Designing a minibinder against a fungal phosphohexomutase domain protein

Target sequence: MSLRAVLADFYAQYGRHYFARYDYEDVSSDGAKGMMAELRANLPAAGSLVLGNADMVVQESGDFSYTDPVDGSFTSGQGLYVRLENGSRFVFRLSGTGSQGATIRLYAEQYHATQVDLDPQQALGPLLQAALAVAKLQEYTGRDAPTVIT

Starting binder, a 66-residue minibinder: MYEELLANDNLEQVGGFAFPPKNANIYIFKDKKKKTKILYSVFKKDGSEELITYSEKELIEWLLSQ

Computed backbone of the complex, before any changes:
Amino acid sequence: MSLRAVLADFYAQYGRHYFARYDYEDVSSDGAKGMMAELRANLPAAGSLVLGNADMVVQESGDFSYTDPVDGSFTSGQGLYVRLENGSRFVFRLSGTGSQGATIRLYAEQYHATQVDLDPQQALGPLLQAALAVAKLQEYTGRDAPTVIT
Amino acid sequence: MYEELLANDNLEQVGGFAFPPKNANIYIFKDKKKKTKILYSVFKKDGSEELITYSEKELIEWLLSQ
Repeated sequence: MSLRAVLADFYAQYGRHYFARYDYEDVSSDGAKGMMAELRANLPAAGSLVLGNADMVVQESGDFSYTDPVDGSFTSGQGLYVRLENGSRFVFRLSGTGSQGATIRLYAEQYHATQVDLDPQQALGPLLQAALAVAKLQEYTGRDAPTVIT
Repeated sequence: MYEELLANDNLEQVGGFAFPPKNANIYIFKDKKKKTKILYSVFKKDGSEELITYSEKELIEWLLSQ
């Protein structure tokens, strides 16, 4: 049995996760760092509602880290995540942070129990809008659209 | 953790689904460094790693096992 055939059965029975990544390239390094610092200080707490939205109950939020498997070095601040009780999450990550420019990456994952054939951008719209508002991305970067959508 | 896979710039997430019978989430990545090989990852809901493999057969066997 092929993976495609297995997945078709599983989507129909168990639902589907949709994924997208928004890249905001060449944003101000100070703006990007400011956004992440405020988001880190004000991450939505477990049990709270994202922007008062009853459909977006926070299960967990936090900072994630990375331990390099070769030299054992530990790095915190790899990104900030918000995981929702409905099976959705969003993650903000900074990359390319020199003295001048940075890239902000927003990862979004949305679970749908029965609507398994949606356009991913339509499926993710409410979650992406909530994530951008929580991070105040437009305020910190002046951007109203990503540079790259993947 | 799934988020650690997101930190790997060689991996591009292309899919995934929940698998409630075994309390897990499956995440599917294209590995750009390995000529677009597909990486399959299975994480339990607590975040623990259950399986990471390039083998579609191994994933299917895991999904269908008791």

The target is an alpha-D-phosphohexomutase C-terminal domain-containing protein from a fungus of uncertain classification, and the sequence may be just one domain of it. Part of the site is helical, with target residues Leu3, Val6, Leu7, Phe10, Tyr11 and Tyr14. The rest lies mainly on strands and includes His17, Phe19, Arg21, Phe64, Tyr66, Gln78, Arg89, Val91, Arg93, Arg105, Tyr107, Glu109 and Tyr111.

All structures and binding changes here are computed, and none has been checked by experiment. Each mutant carries one or more swaps in the binder and is compared with the template, the best design up to that point. The first template is the starting binder, which the model cannot place on the target with confidence.

1. Q: What does P20T, in a binder loop, do to predicted binding? A: It leaves it about level, and the template stays. Thr20 only grazes target Phe10 and Tyr14. Threonine frees the backbone from proline's ring and adds a hydroxyl, but it seems to offer these aromatic side chains too little surface to matter.

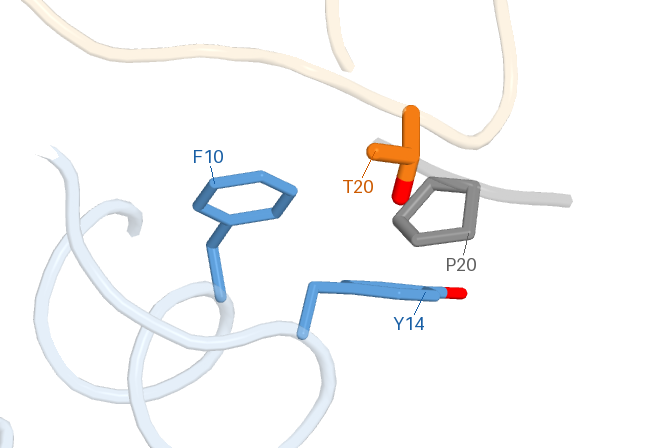
P20T beside target Phe10 and Tyr14, with the old side chain in gray, the new one in orange and target residues in blue. Throughout, dashed lines are the polar contacts of just the one model drawn; a bond that most other predictions lack is treated as absent in the text.

2. Q: How does A7F+A18D fare, with one swap in the binder's first helix and one in its first strand? A: It comes out far ahead in the prediction and becomes the template. Where there was no reliable pose, binder Phe7 now lies against target Phe64, Val91, Arg93 and Tyr107, and binder Asp18 hydrogen-bonds to target His17. A phenyl ring suits a patch made of aromatic rings, a valine and the long stem of an arginine, while a carboxylate is a good partner for histidine. Either swap could help fix the pose, and since they arrive together, neither can take the credit alone.

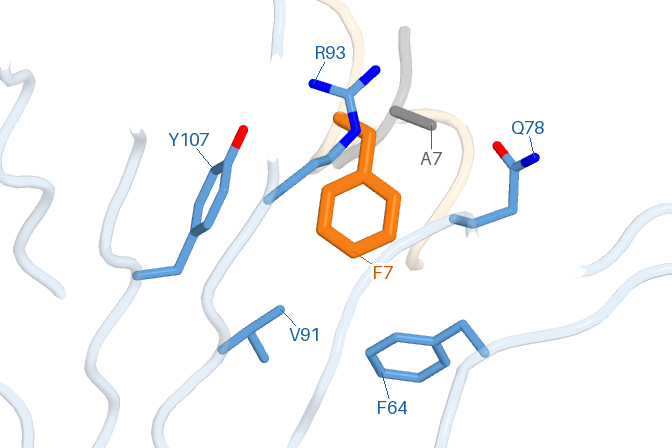
A7F with target Phe64, Gln78, Val91, Arg93 and Tyr107.

3. Q: What follows from F7I in the first helix? A: Computed binding goes down sharply, so the template is unchanged. The packing of binder Phe7 against target Phe64, Val91, Arg93 and Tyr107 gives way to a complex with no dependable pose. Being hydrophobic is evidently not enough here. Isoleucine branches right next to the backbone, and that shape may fit the patch poorly.

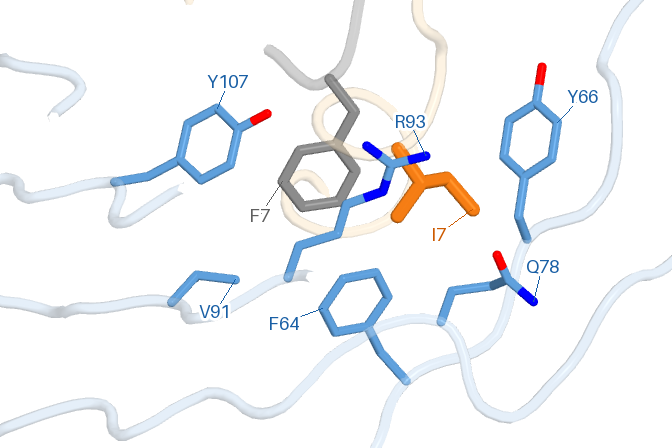
F7I with target Phe64, Tyr66, Gln78, Val91, Arg93 and Tyr107.

4. Q: What is the effect of K37Y, in the binder's third strand? A: The swap is computed to be favorable, and this mutant is the new template. Lys37 has no lasting contact with the target, whereas Tyr37 rests on target Leu3, a plausible match of ring and aliphatic side chain. Elsewhere, binder Tyr2, Asp18 and Tyr27 gain packing against target Arg89, Tyr111 and His17, respectively. Binder Glu12 leaves target Thr150, binder Ile28 leaves target Leu7, and Asp18 gives up its hydrogen bond to His17. The gain may therefore reflect a reseating of the binder as well as the new contact.

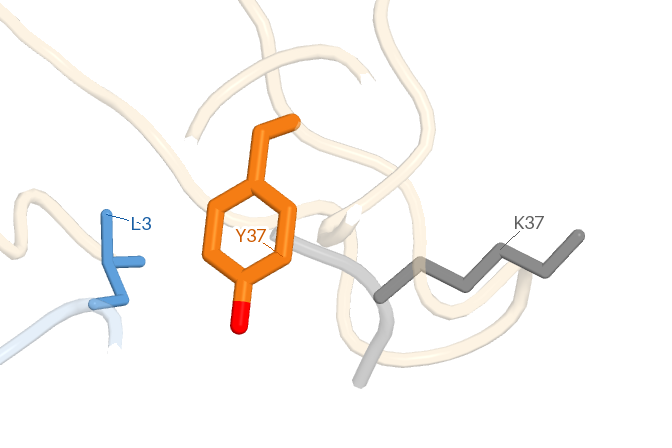
K37Y near target Leu3, with the old binder laid onto the new pose.

5. Q: Where does Y27I, in the second strand, leave the design? A: The mutant is much less likely to bind, by the model, and is dropped. Binder Tyr27 packs against target His17, but with Ile27 the binder can no longer be placed confidently. Isoleucine generally suits a strand, so the likelier problem is the loss of a flat ring that can reach the histidine.

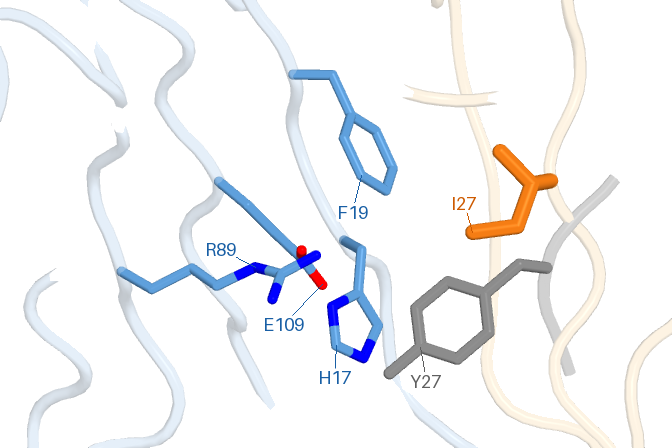
Y27I with target His17, Phe19, Arg89 and Glu109.

6. Q: How does D18L, in the first strand, compare with the template? A: Computed binding hardly moves, and the template keeps Asp18. Both side chains lean on target Tyr111. Leucine is close to aspartate in shape but has no charge, which suggests that the charge contributes little in this pose.

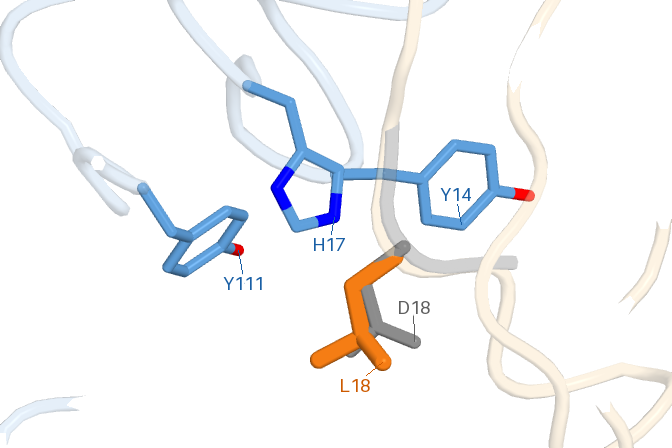
D18L with target Tyr14, His17 and Tyr111.

7. Q: What happens with F7D+Q13V, in the first helix and first strand? A: The prediction is roughly a tie, and neither swap is kept. In the template, binder Phe7 touches target Phe64, Gln78, Val91, Arg93 and Tyr107 and has a backbone hydrogen bond to Arg93. Asp7 instead forms salt bridges with target Arg93 and Arg105, packs against and hydrogen-bonds to Tyr107, and makes a backbone hydrogen bond to Arg21. Binder Val13 sits on target Phe19, as Gln13 does. Binder Asp9 gains a salt bridge to Arg21, binder Tyr2 reaches target Phe19, and binder Tyr27 moves from His17 to that same ring. Charge pairing with the arginines may make up for the lost packing, although the two swaps cannot be separated.

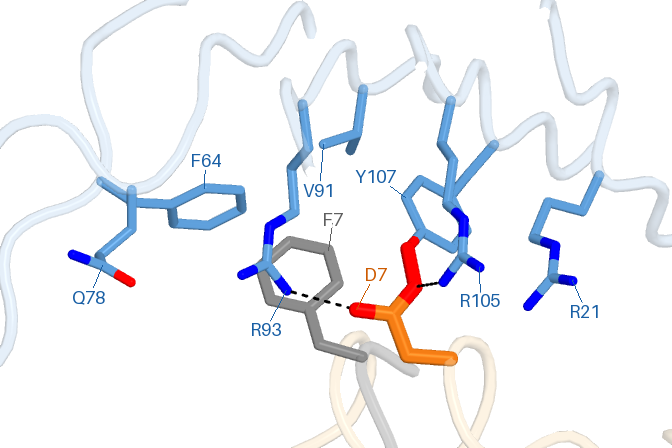
F7D with target Arg21, Phe64, Gln78, Val91, Arg93, Arg105 and Tyr107.

8. Q: What does D18F do in the first strand? A: It is computed to be about neutral, so the template stands. Binder Phe18 packs against target Tyr111 just as Asp18 does. An acid, an aliphatic chain and a ring all fare alike here, so this contact appears to ask little of the side chain.

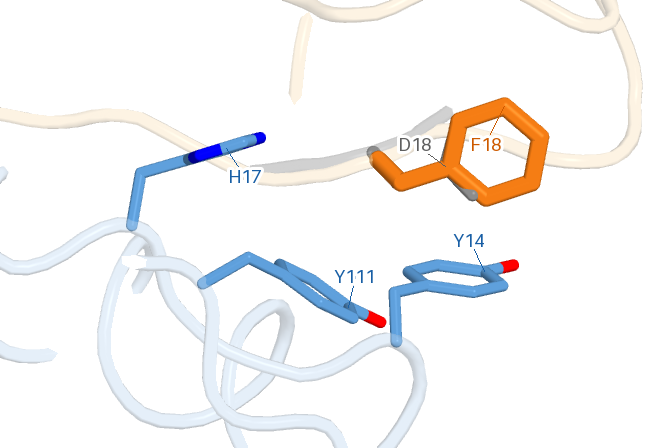
D18F with target Tyr14, His17 and Tyr111.

9. Q: How does the model judge F19P, in the binder's first strand? A: It comes out far behind in the prediction and is set aside. Binder Phe19 lies against both Phe10 and Tyr14 on the target helix, while Pro19 reaches only Tyr14. The missing aromatic contact is a likely cause. Proline also lacks a backbone NH and could disturb the strand.

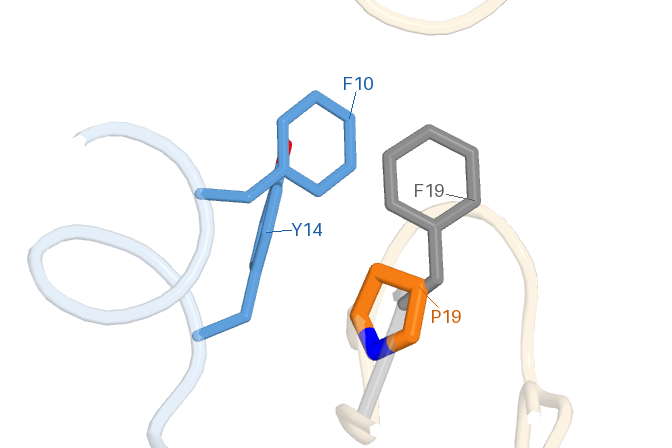
F19P with target Phe10 and Tyr14.

10. Q: What is the result of F19R at the same position? A: This swap is computed to be strongly unfavorable, and the template keeps Phe19. Binder Arg19 loses target Phe10 and only brushes Tyr14. Arginine can in principle stack on aromatic rings, but it makes little use of that here. Because it has an ordinary backbone, the result points to the loss of the phenyl ring as a cost in itself.

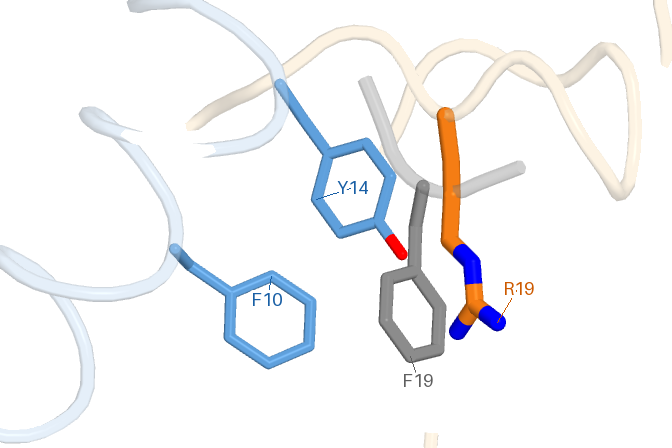
F19R with target Phe10 and Tyr14.

11. Q: What comes of D9E, in the loop after the first helix? A: Predicted binding is essentially unchanged, and Asp9 stays. Either acid forms a salt bridge with target Arg105. A loop and a flexible arginine can probably absorb the extra methylene without gaining anything from it.

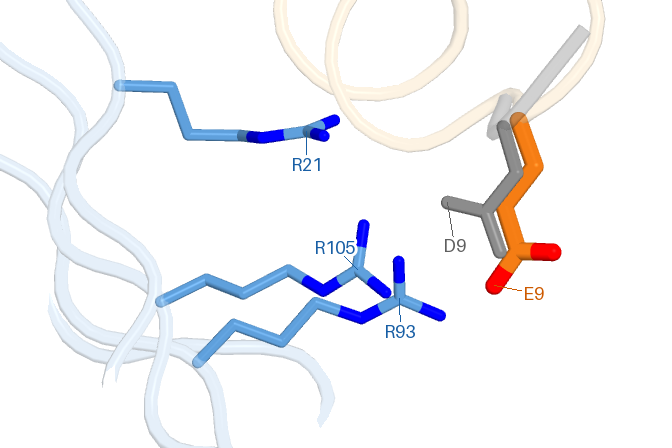
D9E with target Arg21, Arg93 and Arg105.

12. Q: How does Y27V, in the second strand, turn out? A: Computed binding goes down by a large margin, and the swap is discarded. Binder Tyr27 rests on target His17, but Val27 keeps no consistent hold on the target. Binder Asp18 loses target Tyr111 and binder Gln66 loses target Phe10. Binder Glu56 now meets target Leu3, and binder Lys32 ends up near target Arg21, where the positive charges would repel. As with isoleucine, replacing the ring with a branched side chain seems to unsettle the whole pose.

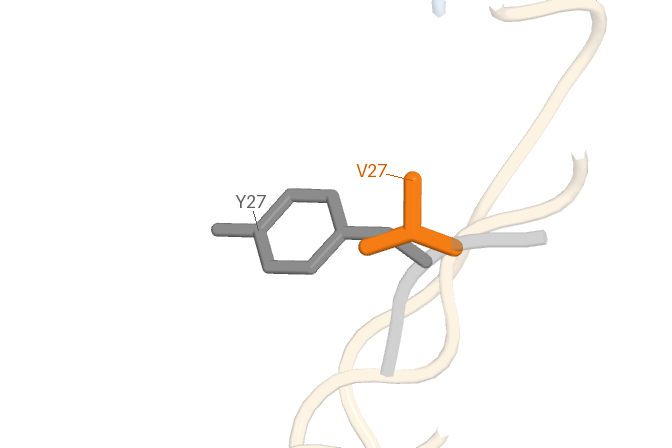
Y27V with the old binder laid onto the new pose and no target residue near enough to draw.

13. Q: What does F7N+G16S do, in the first helix and first strand? A: By the model, the mutant is far less likely to bind, and the template remains. Binder Asn7 touches target Arg93 and hydrogen-bonds to Arg105 and Tyr107, but lacks the packing of Phe7 against Phe64, Gln78 and Val91. Binder Ser16 keeps the backbone-to-backbone hydrogen bond that Gly16 makes with target His17 and also packs against that residue, but loses the backbone bond to target Tyr11. Binder Asp18 and Tyr27 come away from target Tyr111 and His17. Asparagine cannot form aspartate's salt bridges, and serine may crowd a spot suited to glycine, so either or both could be responsible.

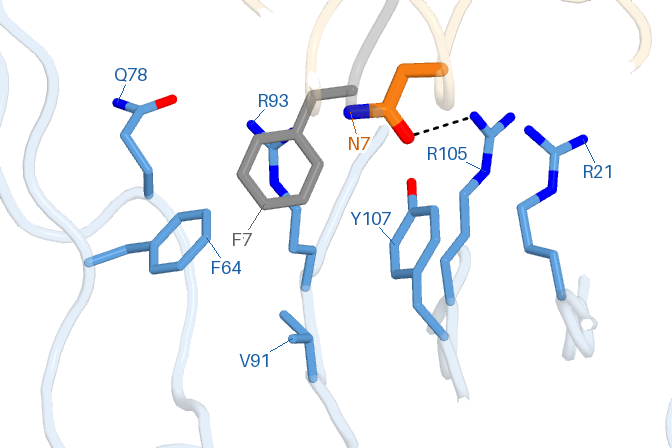
F7N with target Arg21, Phe64, Gln78, Val91, Arg93, Arg105 and Tyr107.

14. Q: How does F19E, in the first strand, compare? A: It comes out behind in the prediction and is not carried forward. Binder Glu19 still packs against target Tyr14 but misses Phe10. Every replacement for binder Phe19 so far shares that loss, which supports the idea that spanning both rings matters. The contacts do not clearly explain why glutamate costs less than proline or arginine.

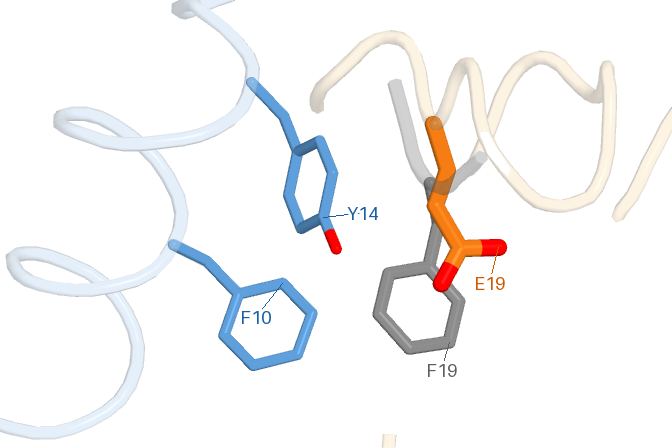
F19E with target Phe10 and Tyr14.

15. Q: What is the effect of Y27F, in the second strand? A: Computed binding goes up, and the mutant becomes the template. Binder Phe27 preserves the packing against target His17, while binder Tyr2 loses a hydrogen bond to target Glu109. Set beside the isoleucine and valine mutants, this suggests that the ring is the useful part of Tyr27. The contacts do not show why removing the hydroxyl helps.

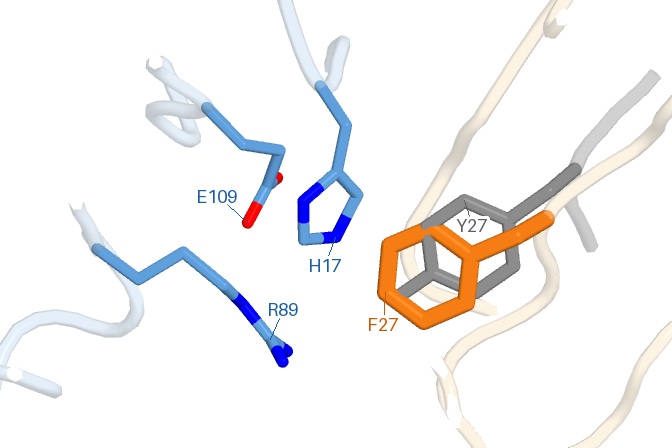
Y27F with target His17, Arg89 and Glu109.

16. Q: What does L6I do in the first helix? A: The mutant is more likely to bind, by the model, and takes over as the template. Binder Leu6 and Ile6 both pack against target Tyr107. The different branching may give a closer fit to the ring, but the unchanged contact leaves this a guess.

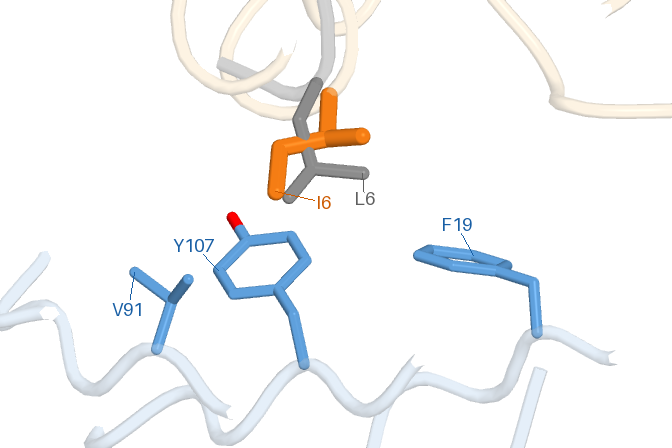
L6I with target Phe19, Val91 and Tyr107.

17. Q: How does F7S, in the first helix, fare? A: It finishes about even in the prediction, so Phe7 stays. Binder Ser7 still touches target Phe64 and Arg93, but gives up Gln78, Val91, Tyr107 and the backbone hydrogen bond to Arg93. Binder Glu3 gains packing against target Tyr81, while binder Glu4 leaves Phe64 and binder Asp9 loses its salt bridge to Arg105. These contacts do not account for the tie. Perhaps the rest of this template's interface holds well enough to tolerate a small residue here.

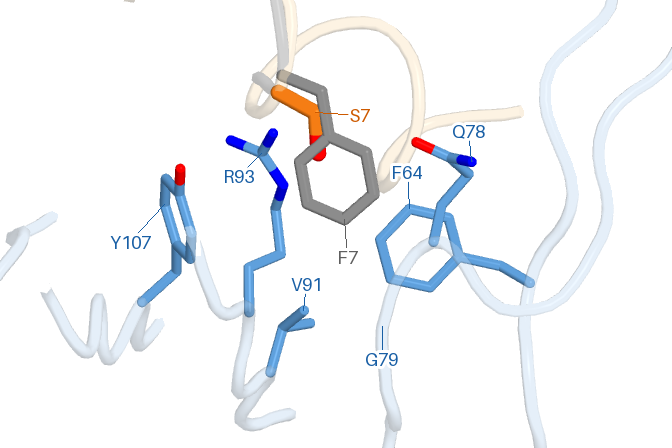
F7S with target Phe64, Gln78, Gly79, Val91, Arg93 and Tyr107.

The best design overall is mutant 16, which carries L6I+A7F+A18D+Y27F+K37Y. It comes out far ahead of the start in the prediction, and its interface is modelled with confidence.

Final binder sequence: MYEELIFNDNLEQVGGFDFPPKNANIFIFKDKKKKTYILYSVFKKDGSEELITYSEKELIEWLLSQ

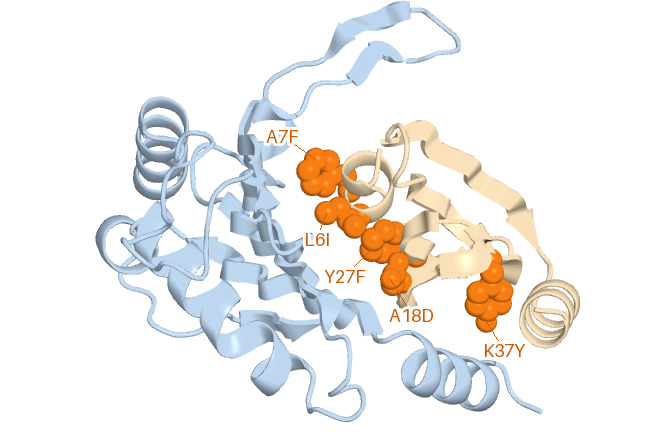
The whole final complex, with the target in pale blue, the binder in pale orange and the side chains that differ from the start as orange spheres.

The predictions favor a binder that covers both the target's helix and its strands. The clearest preferences are for aromatic rings: phenylalanine at binder position 19, spanning target Phe10 and Tyr14, and a ring at position 27 against target His17, where phenylalanine is preferred to tyrosine. Tyrosine is favored over lysine at position 37, beside target Leu3, and isoleucine over leucine at position 6, beside target Tyr107. In the final model, binder Phe17 and the second helix's Leu59, Ile60, Leu63 and Leu64 add hydrophobic cover on the target helix, though none of them is varied.

Binder position 7 admits more than one solution. Phenylalanine packs broadly around target Phe64, Val91, Arg93 and Tyr107, yet serine matches it in the final template, as does aspartate together with Q13V in an earlier one. Either acid serves at position 9, opposite target Arg105, and position 18 accepts aspartate, leucine or phenylalanine. The predictions argue against proline, arginine or glutamate at 19, isoleucine or valine at 27, isoleucine at 7, and the combination F7N+G16S.